# A nanobody against a Bacillaceae methyltransferase: review of the interface

The surface this nanobody covers is a mostly greasy, aromatic-rich face of the target, with acidic and basic side chains around it. The target is a class I SAM-dependent methyltransferase from Bacillaceae, a family of enzymes that transfer methyl groups from S-adenosylmethionine; the sequence shown may be one domain of it. Every structure and every effect on binding discussed here comes from computation, not from an experiment.

Target sequence: MGALQPGMDIHGSRSFGKDAKDCAEKAVQLDRQNRVNLIHGTIEDLPQLDFKFDAASCILVLHFVYELEAKLNLLRTVKANLKPGAPFVVVSAYGDRDGMELQDRLSIWKSFWLDAGHPQTNVDEMVNSRMMSLSFLPEAEIEQLLTEAVFRKVTRFFSTVLMAGWICHAE

Starting nanobody: QVQLQESGGGLVQAGGSLRLSCAASGSTISGYPMGWYRQAPGKQRELVAVIYDEYTNYADSVKGRFTISRDNAKNTVYLQMDSLRPEDTAVYYCNAFRDFDTADNYWGQGTQVTVSS

Predicted structure:
């Protein structure tokens, strides 16, 4: 039997990169027990609901919420709309913008595209545009935001070269 | 594949306003982070504003003066530039990309904005 649920339908996918989306969707599906409403909408839709959801995800959105307090407010709004114990999946770019670990991962990422035949100048522009456009936080700070928003059992369950996924639970 | 075309640039006096448009074709801009960048002569290209869904961010130098917006039905992104200053003089470029797991990174040809004192 499928997990058909009453509730707010997902309006449009906000997915970036097939692998990250696939992992997040599988993590949410595996945590489901037959009754799950998934929300891939904007945060503005959540406060208008008169019921709480079985699960949520925030996929490739957090790094566009630039202010630290705004990130926390987004996570708190998601938490407030989830049933106790409900799973929440976050996928975000991560790293210390000034740190060697992110620079090492960027070098691997660049090498992948260069080996695939992309010109050096194109790869440099791809890196520059993303580095200028995204808000990066180190893994520990993302996990701290989730804990501060009163999510528990924060677990990083995958990473790509530049992004990672966490699952946690509203408690 | 996305093709981006900027328009709306020109000459304007300090304190004036301009609205730039970035029309997309070849695919919908829904699902793309979109941005405006600028490059003054002899300087590196810098971020001006970025929009993803309802989330926006601005360079400190333009906060409160510039507003980025999008109209998905027209497949277009806008940059409203108010209270223009001579230091805003640059070629303005529209950009779209998806994420780090793809090579999607699209630029327009640019539109010149010149602010006279």

In the starting model, the binder's CDR2 tyrosines, Y52 and Y55, both lie against target F64, and Y55 also reaches V61, V65 and L74. Binder E54 sits near target E44, a pairing of like charges. In CDR3, binder F100 is surrounded by target W109, R130, L134, F136, L162 and M163, while A103 touches W113 and M126. CDR1 contributes P33, which rests on F64. From the framework, Y37 contacts M132 and hydrogen-bonds to S129 and S133. This is the first working design.

## The charged rim: CDR2 and the start of CDR3

Upon E54R/R98Y, the complex with the target is predicted to form as readily as before. The CDR2 substitution replaces an acid near target E44 with a base that packs against it. In CDR3, R98 only grazes target S15 and R130, and Y98 only grazes S13. Binder Y52 gains V61, but Y55 loses F64 and Y37 loses its hydrogen bond to S133. Small gains and losses may cancel here. The working design stays as it was.

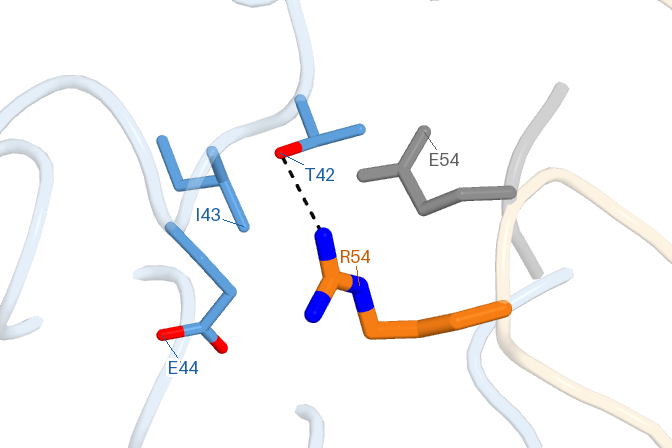
E54R beside target T42, I43 and E44, with the old side chain gray, the new one orange and the target's residues blue. These views use one predicted model apiece and draw its polar contacts as dashes; the text follows the consensus of the predictions, so the two can differ.

Relative to the working design, R98I is not predicted to alter the association with the target. The isoleucine has no steady target contact, and the arginine it replaces had only glancing ones. The binder shifts: Y52 reaches V61 and D53 reaches T42, while Y55 gives up F64 and the backbone of D104 gives up its hydrogen bond to R130. The likely reading is that side chain 98 carries little of the interface. The variant is not carried forward.

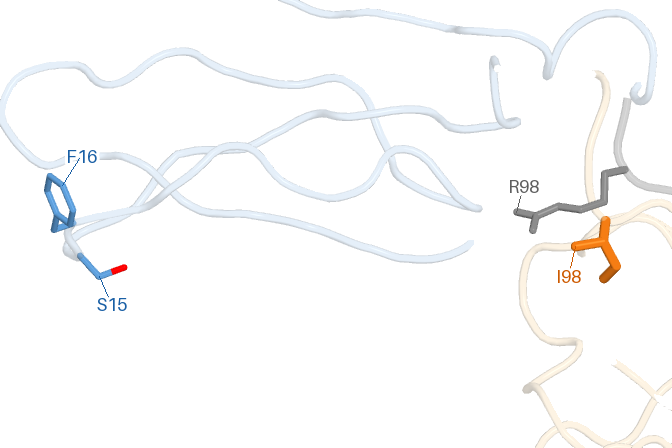
R98I near target S15 and F16.

The model has D99I weakening the interface with the target. In the working design, CDR3 residue D99 packs on target F16, and its backbone hydrogen-bonds to R130. I99 turns to F64 and M163 instead. As the binder shifts, Y37 loses its hydrogen bond to S133, N105 loses one to S129, and V50 leaves Y66. The new greasy contacts probably do not repay the lost polar ones. D99 is kept.

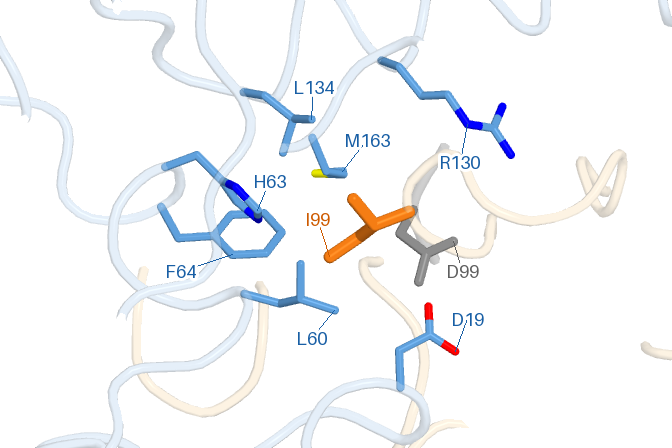
D99I among target D19, L60, H63, F64, R130, L134 and M163.

## The CDR2 tyrosines

Upon Y52D/Y55D, the complex with the target is predicted to form far less readily. Before the change, the two tyrosines cover F64, and Y55 adds V61, V65 and L74. With both replaced, the model finds no placement it can trust, so there are no new contacts to read. Small, charged aspartates are a poor match for a greasy patch, which probably explains much of the loss, though the pair cannot be split into separate shares. Both tyrosines stay.

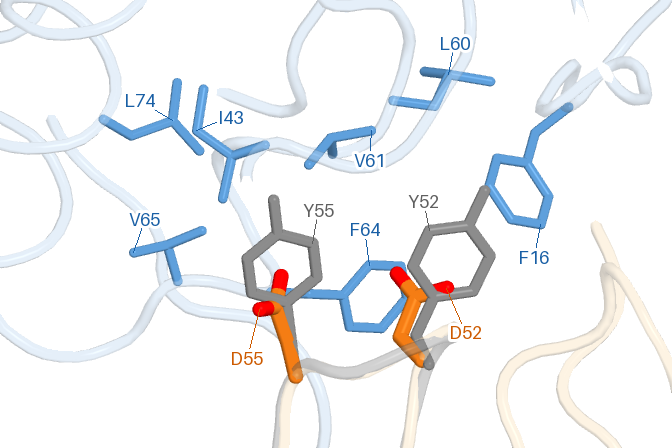
Y52D/Y55D laid onto the earlier pose, near target F16, I43, L60, V61, F64, V65 and L74.

## CDR1 and the helix-facing side of CDR3

Relative to the working design, G31N/A103F is predicted to strengthen the association with the target. In CDR1, G31 has no steady contact and N31 merely brushes target R14. In CDR3, A103 touches W113 and M126; F103 keeps both and adds H118, N122 and V123. Y37 loses its hydrogen bond to S133, and F97 moves off that residue. The larger aromatic surface at 103 is the likelier source of the gain, but the two substitutions arrive together and neither is isolated. The variant becomes the working design, with N31 and F103.

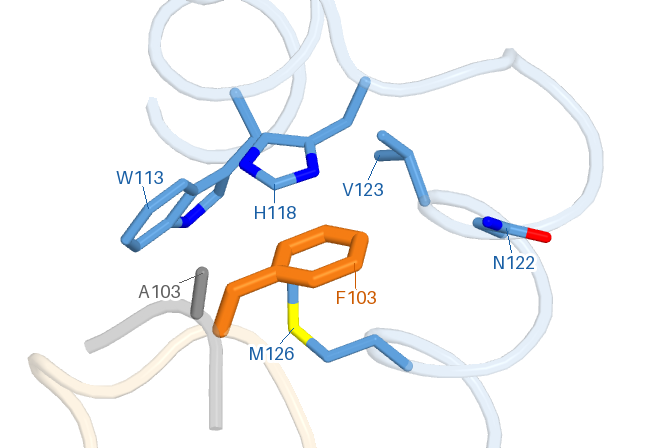
A103F facing target W113, H118, N122, V123 and M126.

## The aromatic patch under CDR2 and CDR3

The model has Y55R weakening the interface with the target. In the current working design, Y55 packs on target V65 and A70. R55 holds on to V65 and forms a salt bridge with E44. That new charge pairing is attractive on paper, yet the prediction worsens, perhaps because the tyrosine's aromatic surface is missed more. Y55 remains.

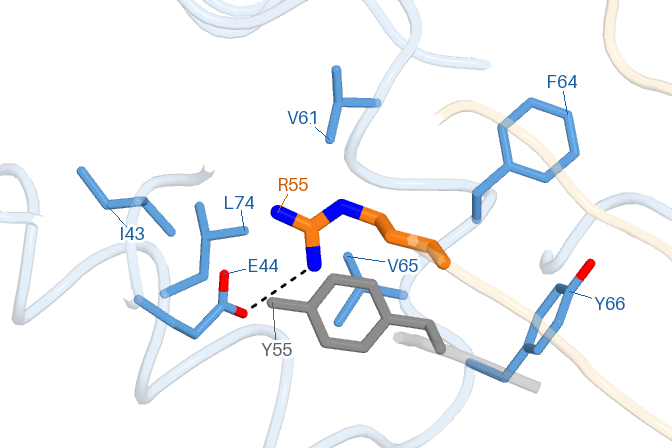
Y55R near target I43, E44, V61, F64, V65, Y66 and L74.

Upon T56I/F100M, the complex with the target is predicted to form less readily. CDR2 residue 56 grazes target Y66 both before and after. In CDR3, F100 packs on R130, L134, L162 and M163; M100 keeps L134 and M163, gains L60, H63 and F64, and loses the other two. The binder also shifts. The count of neighbors does not explain the result; loss of the aromatic ring at 100 is a possible cause, but T56I cannot be ruled out. Neither substitution is adopted.

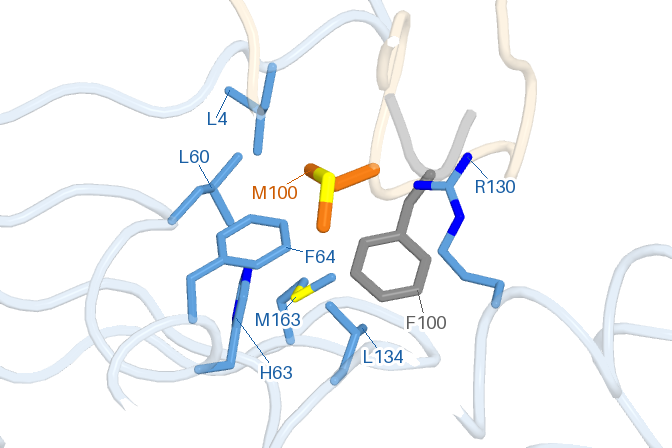
F100M among target L4, L60, H63, F64, R130, L134 and M163.

Relative to the working design, D53Y/D101Q is not predicted to alter the association with the target. In CDR2, D53 touches target T42, whereas Y53 packs on I39. In CDR3, D101 touches G17, whereas Q101 packs on A3 and L4 and hydrogen-bonds to the backbone of L4. E54 also moves away from E44. Why these new contacts bring no predicted benefit is not clear from the model. The working design is unchanged.

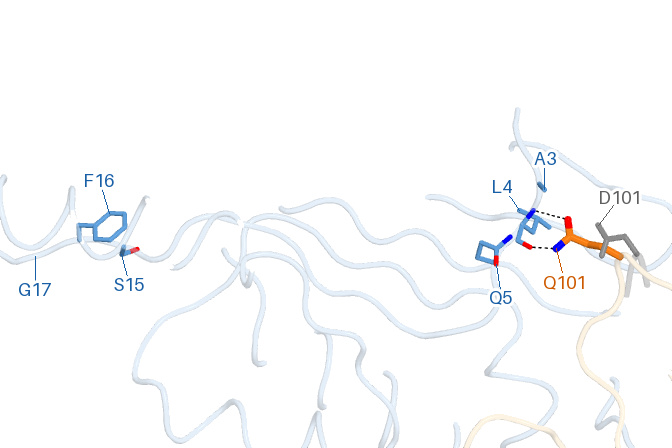
D101Q near target A3, L4, Q5, S15, F16 and G17.

The model has D53N leaving the interface with the target intact. This substitution removes the negative charge but keeps a similar size. N53 loses the contact with target T42 and finds no steady replacement, while the binder shifts slightly as a whole or in part; the contacts do not say which matters. Since the outcome holds, the T42 contact is probably dispensable. D53 is retained.

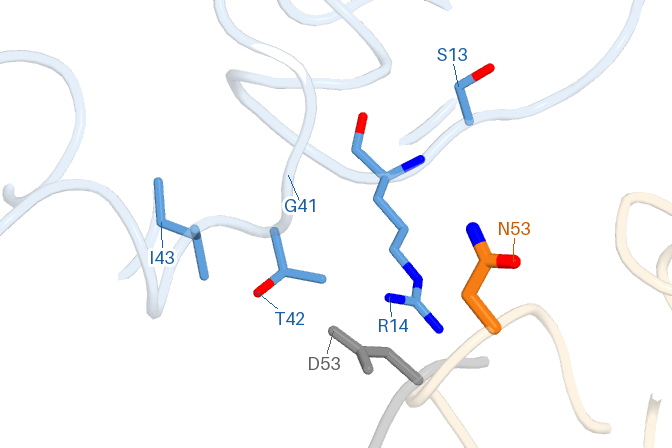
D53N near target S13, R14, G41, T42 and I43.

Upon Y52L, the complex with the target is predicted to form less readily. Y52 packs on target V61 and F64; L52 keeps F64 but loses V61, and the binder shifts. E54 is no longer close to E44, yet relief from that like-charge pairing does not rescue the variant. Leucine is greasy but smaller and not aromatic, so it probably covers the patch less well. Y52 stays.

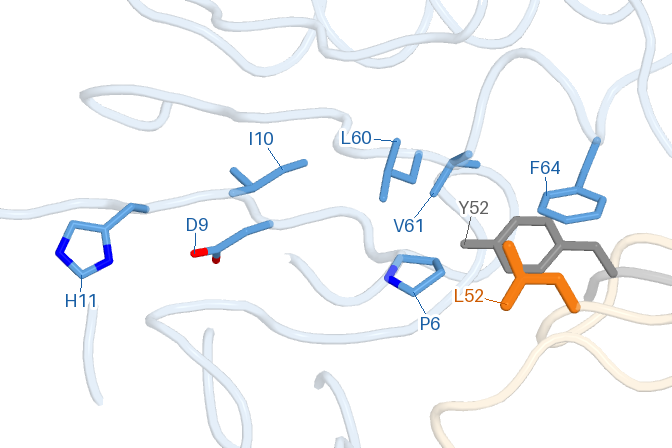
Y52L among target P6, D9, I10, H11, L60, V61 and F64.

## R130 and the neighboring CDR1 surface

Relative to the working design, N105Q is predicted to weaken the association with the target. In CDR3, N105 hydrogen-bonds to target R130. Q105 carries the same amide on a longer side chain, but only skims S129 and R130, and the binder shifts. The lost hydrogen bond is a plausible reason. N105 is kept.

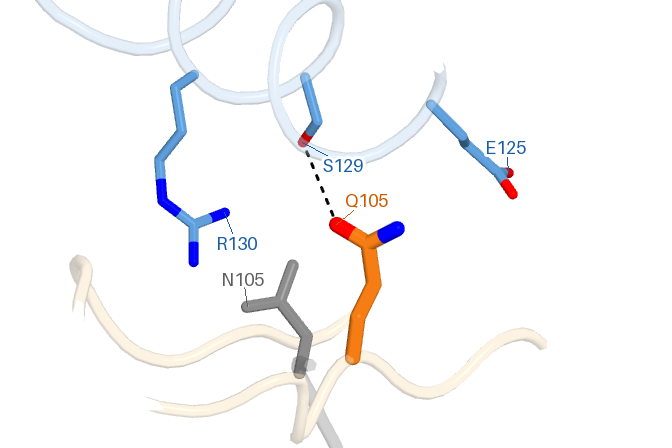
N105Q near target E125, S129 and R130.

The model has P33I weakening the interface with the target. CDR1 residue P33 packs on target F64; I33 does too, and adds I10. The binder shifts and E54 moves away from E44. On contacts alone this could pass for an improvement, so they do not account for the loss. They do suggest that more greasy contact at 33 is not enough. P33 stays.

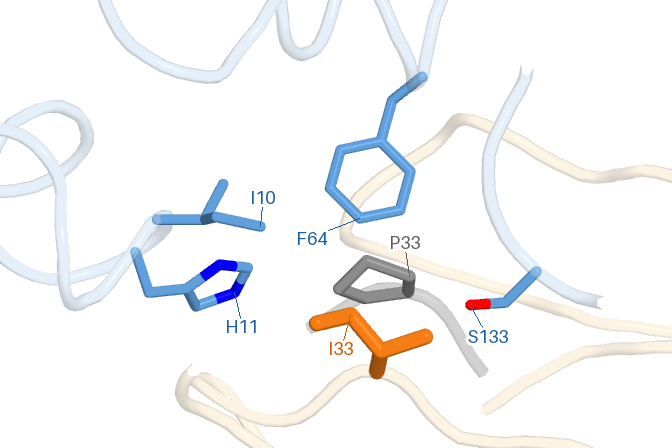
P33I near target I10, H11, F64 and S133.

Upon V50Y/Y52E, the complex with the target is predicted to form far less readily. In the working design, V50 packs on target Y66, and Y52 on V61 and F64. The variant yields no placement reliable enough to show what replaces them. Putting a charged glutamate against the greasy patch is a likely problem, but the bulkier residue at 50 may share the blame. Neither change is kept.

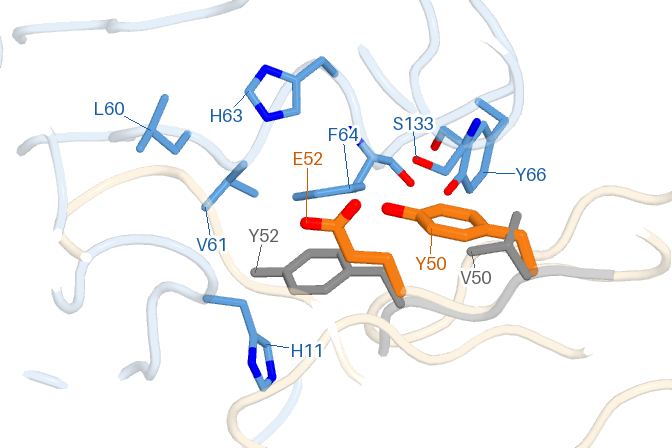
V50Y/Y52E laid onto the earlier pose, near target H11, L60, V61, H63, F64, Y66 and S133.

## CDR3 and CDR1 along the target's helices

Relative to the working design, N105D is predicted to strengthen the association with the target. The hydrogen bond from N105 to target R130 gives way to a salt bridge from D105, and the binder shifts. The two side chains are nearly the same size, so the added negative charge facing a positive one is the likely reason. D105 enters the working design.

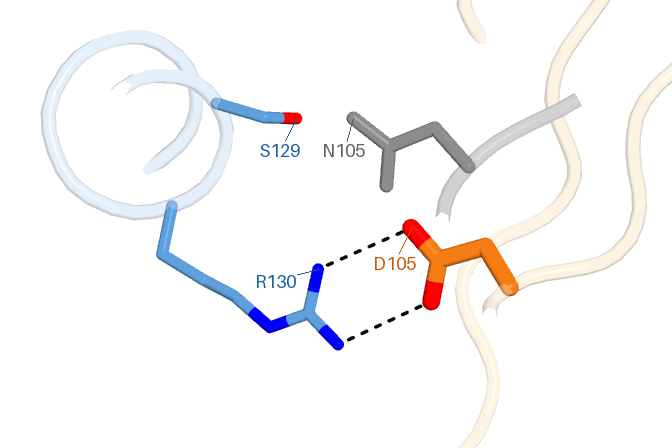
N105D facing target S129 and R130.

The model has F103H weakening the interface with the target. F103 packs on target W113, H118, N122, V123 and M126. H103 gains a hydrogen bond to H118 and still packs on H118 and M126, but loses the other three as the binder shifts. The smaller, more polar ring probably fills this site less well. F103 remains.

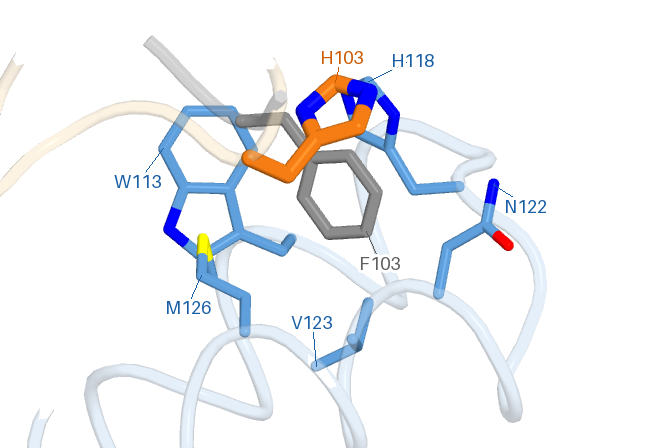
F103H among target W113, H118, N122, V123 and M126.

Upon P33Q, the complex with the target is predicted to form far more readily. P33 packs on target P6 and F64. Q33 keeps F64 and hydrogen-bonds to both the side chain and the backbone of S133. The binder shifts, and Y37 and N95 each gain a hydrogen bond to R130, while D53 regains T42 and V50 loses Y66. The added polar contacts probably outweigh what is lost. Q33 is carried forward.

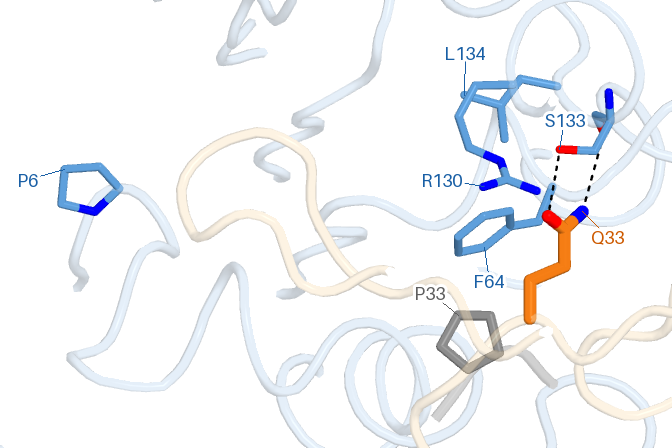
P33Q near target P6, F64, R130, S133 and L134.

## The final design

The best design overall carries G31N, P33Q, A103F and N105D, and is predicted to bind far better than the starting nanobody.

Final nanobody: QVQLQESGGGLVQAGGSLRLSCAASGSTISNYQMGWYRQAPGKQRELVAVIYDEYTNYADSVKGRFTISRDNAKNTVYLQMDSLRPEDTAVYYCNAFRDFDTFDDYWGQGTQVTVSS

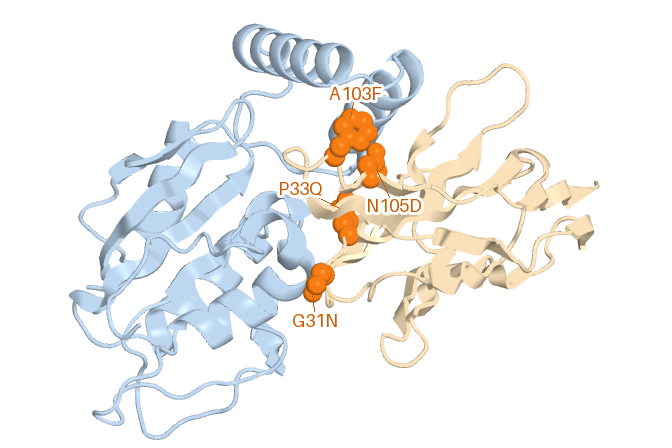
The whole final complex, with the target pale blue, the binder pale orange and the side chains changed from the start shown as orange spheres.

## What this target wants from a binder

The predictions favor large aromatic side chains over the target's greasy patch. At binder position 52, tyrosine is preferred to leucine, and at 55 to arginine; the acidic variants fare worst, though always in company with another change. F100 also looks worth keeping, with doubt because its only test is paired. At 103, phenylalanine is favored over histidine, while its advantage over alanine comes from a joint change with G31N.

Around target R130, the predictions favor a short acid at binder position 105: aspartate over asparagine, and asparagine over the longer glutamine. At 33, they favor a side chain that can hydrogen-bond to S133 while still touching F64; proline and isoleucine offer only packing. D99 is best left alone, since isoleucine there is predicted to cost binding.

Binder positions 53 and 98 appear tolerant, and 54 and 101 may be, though those two are tested only in pairs. They are reasonable places to change for other purposes, but less promising places to look for affinity. The main things to avoid are acids in place of the CDR2 tyrosines, and trusting one attractive new contact, such as the R55 salt bridge to E44, to pay for lost aromatic cover.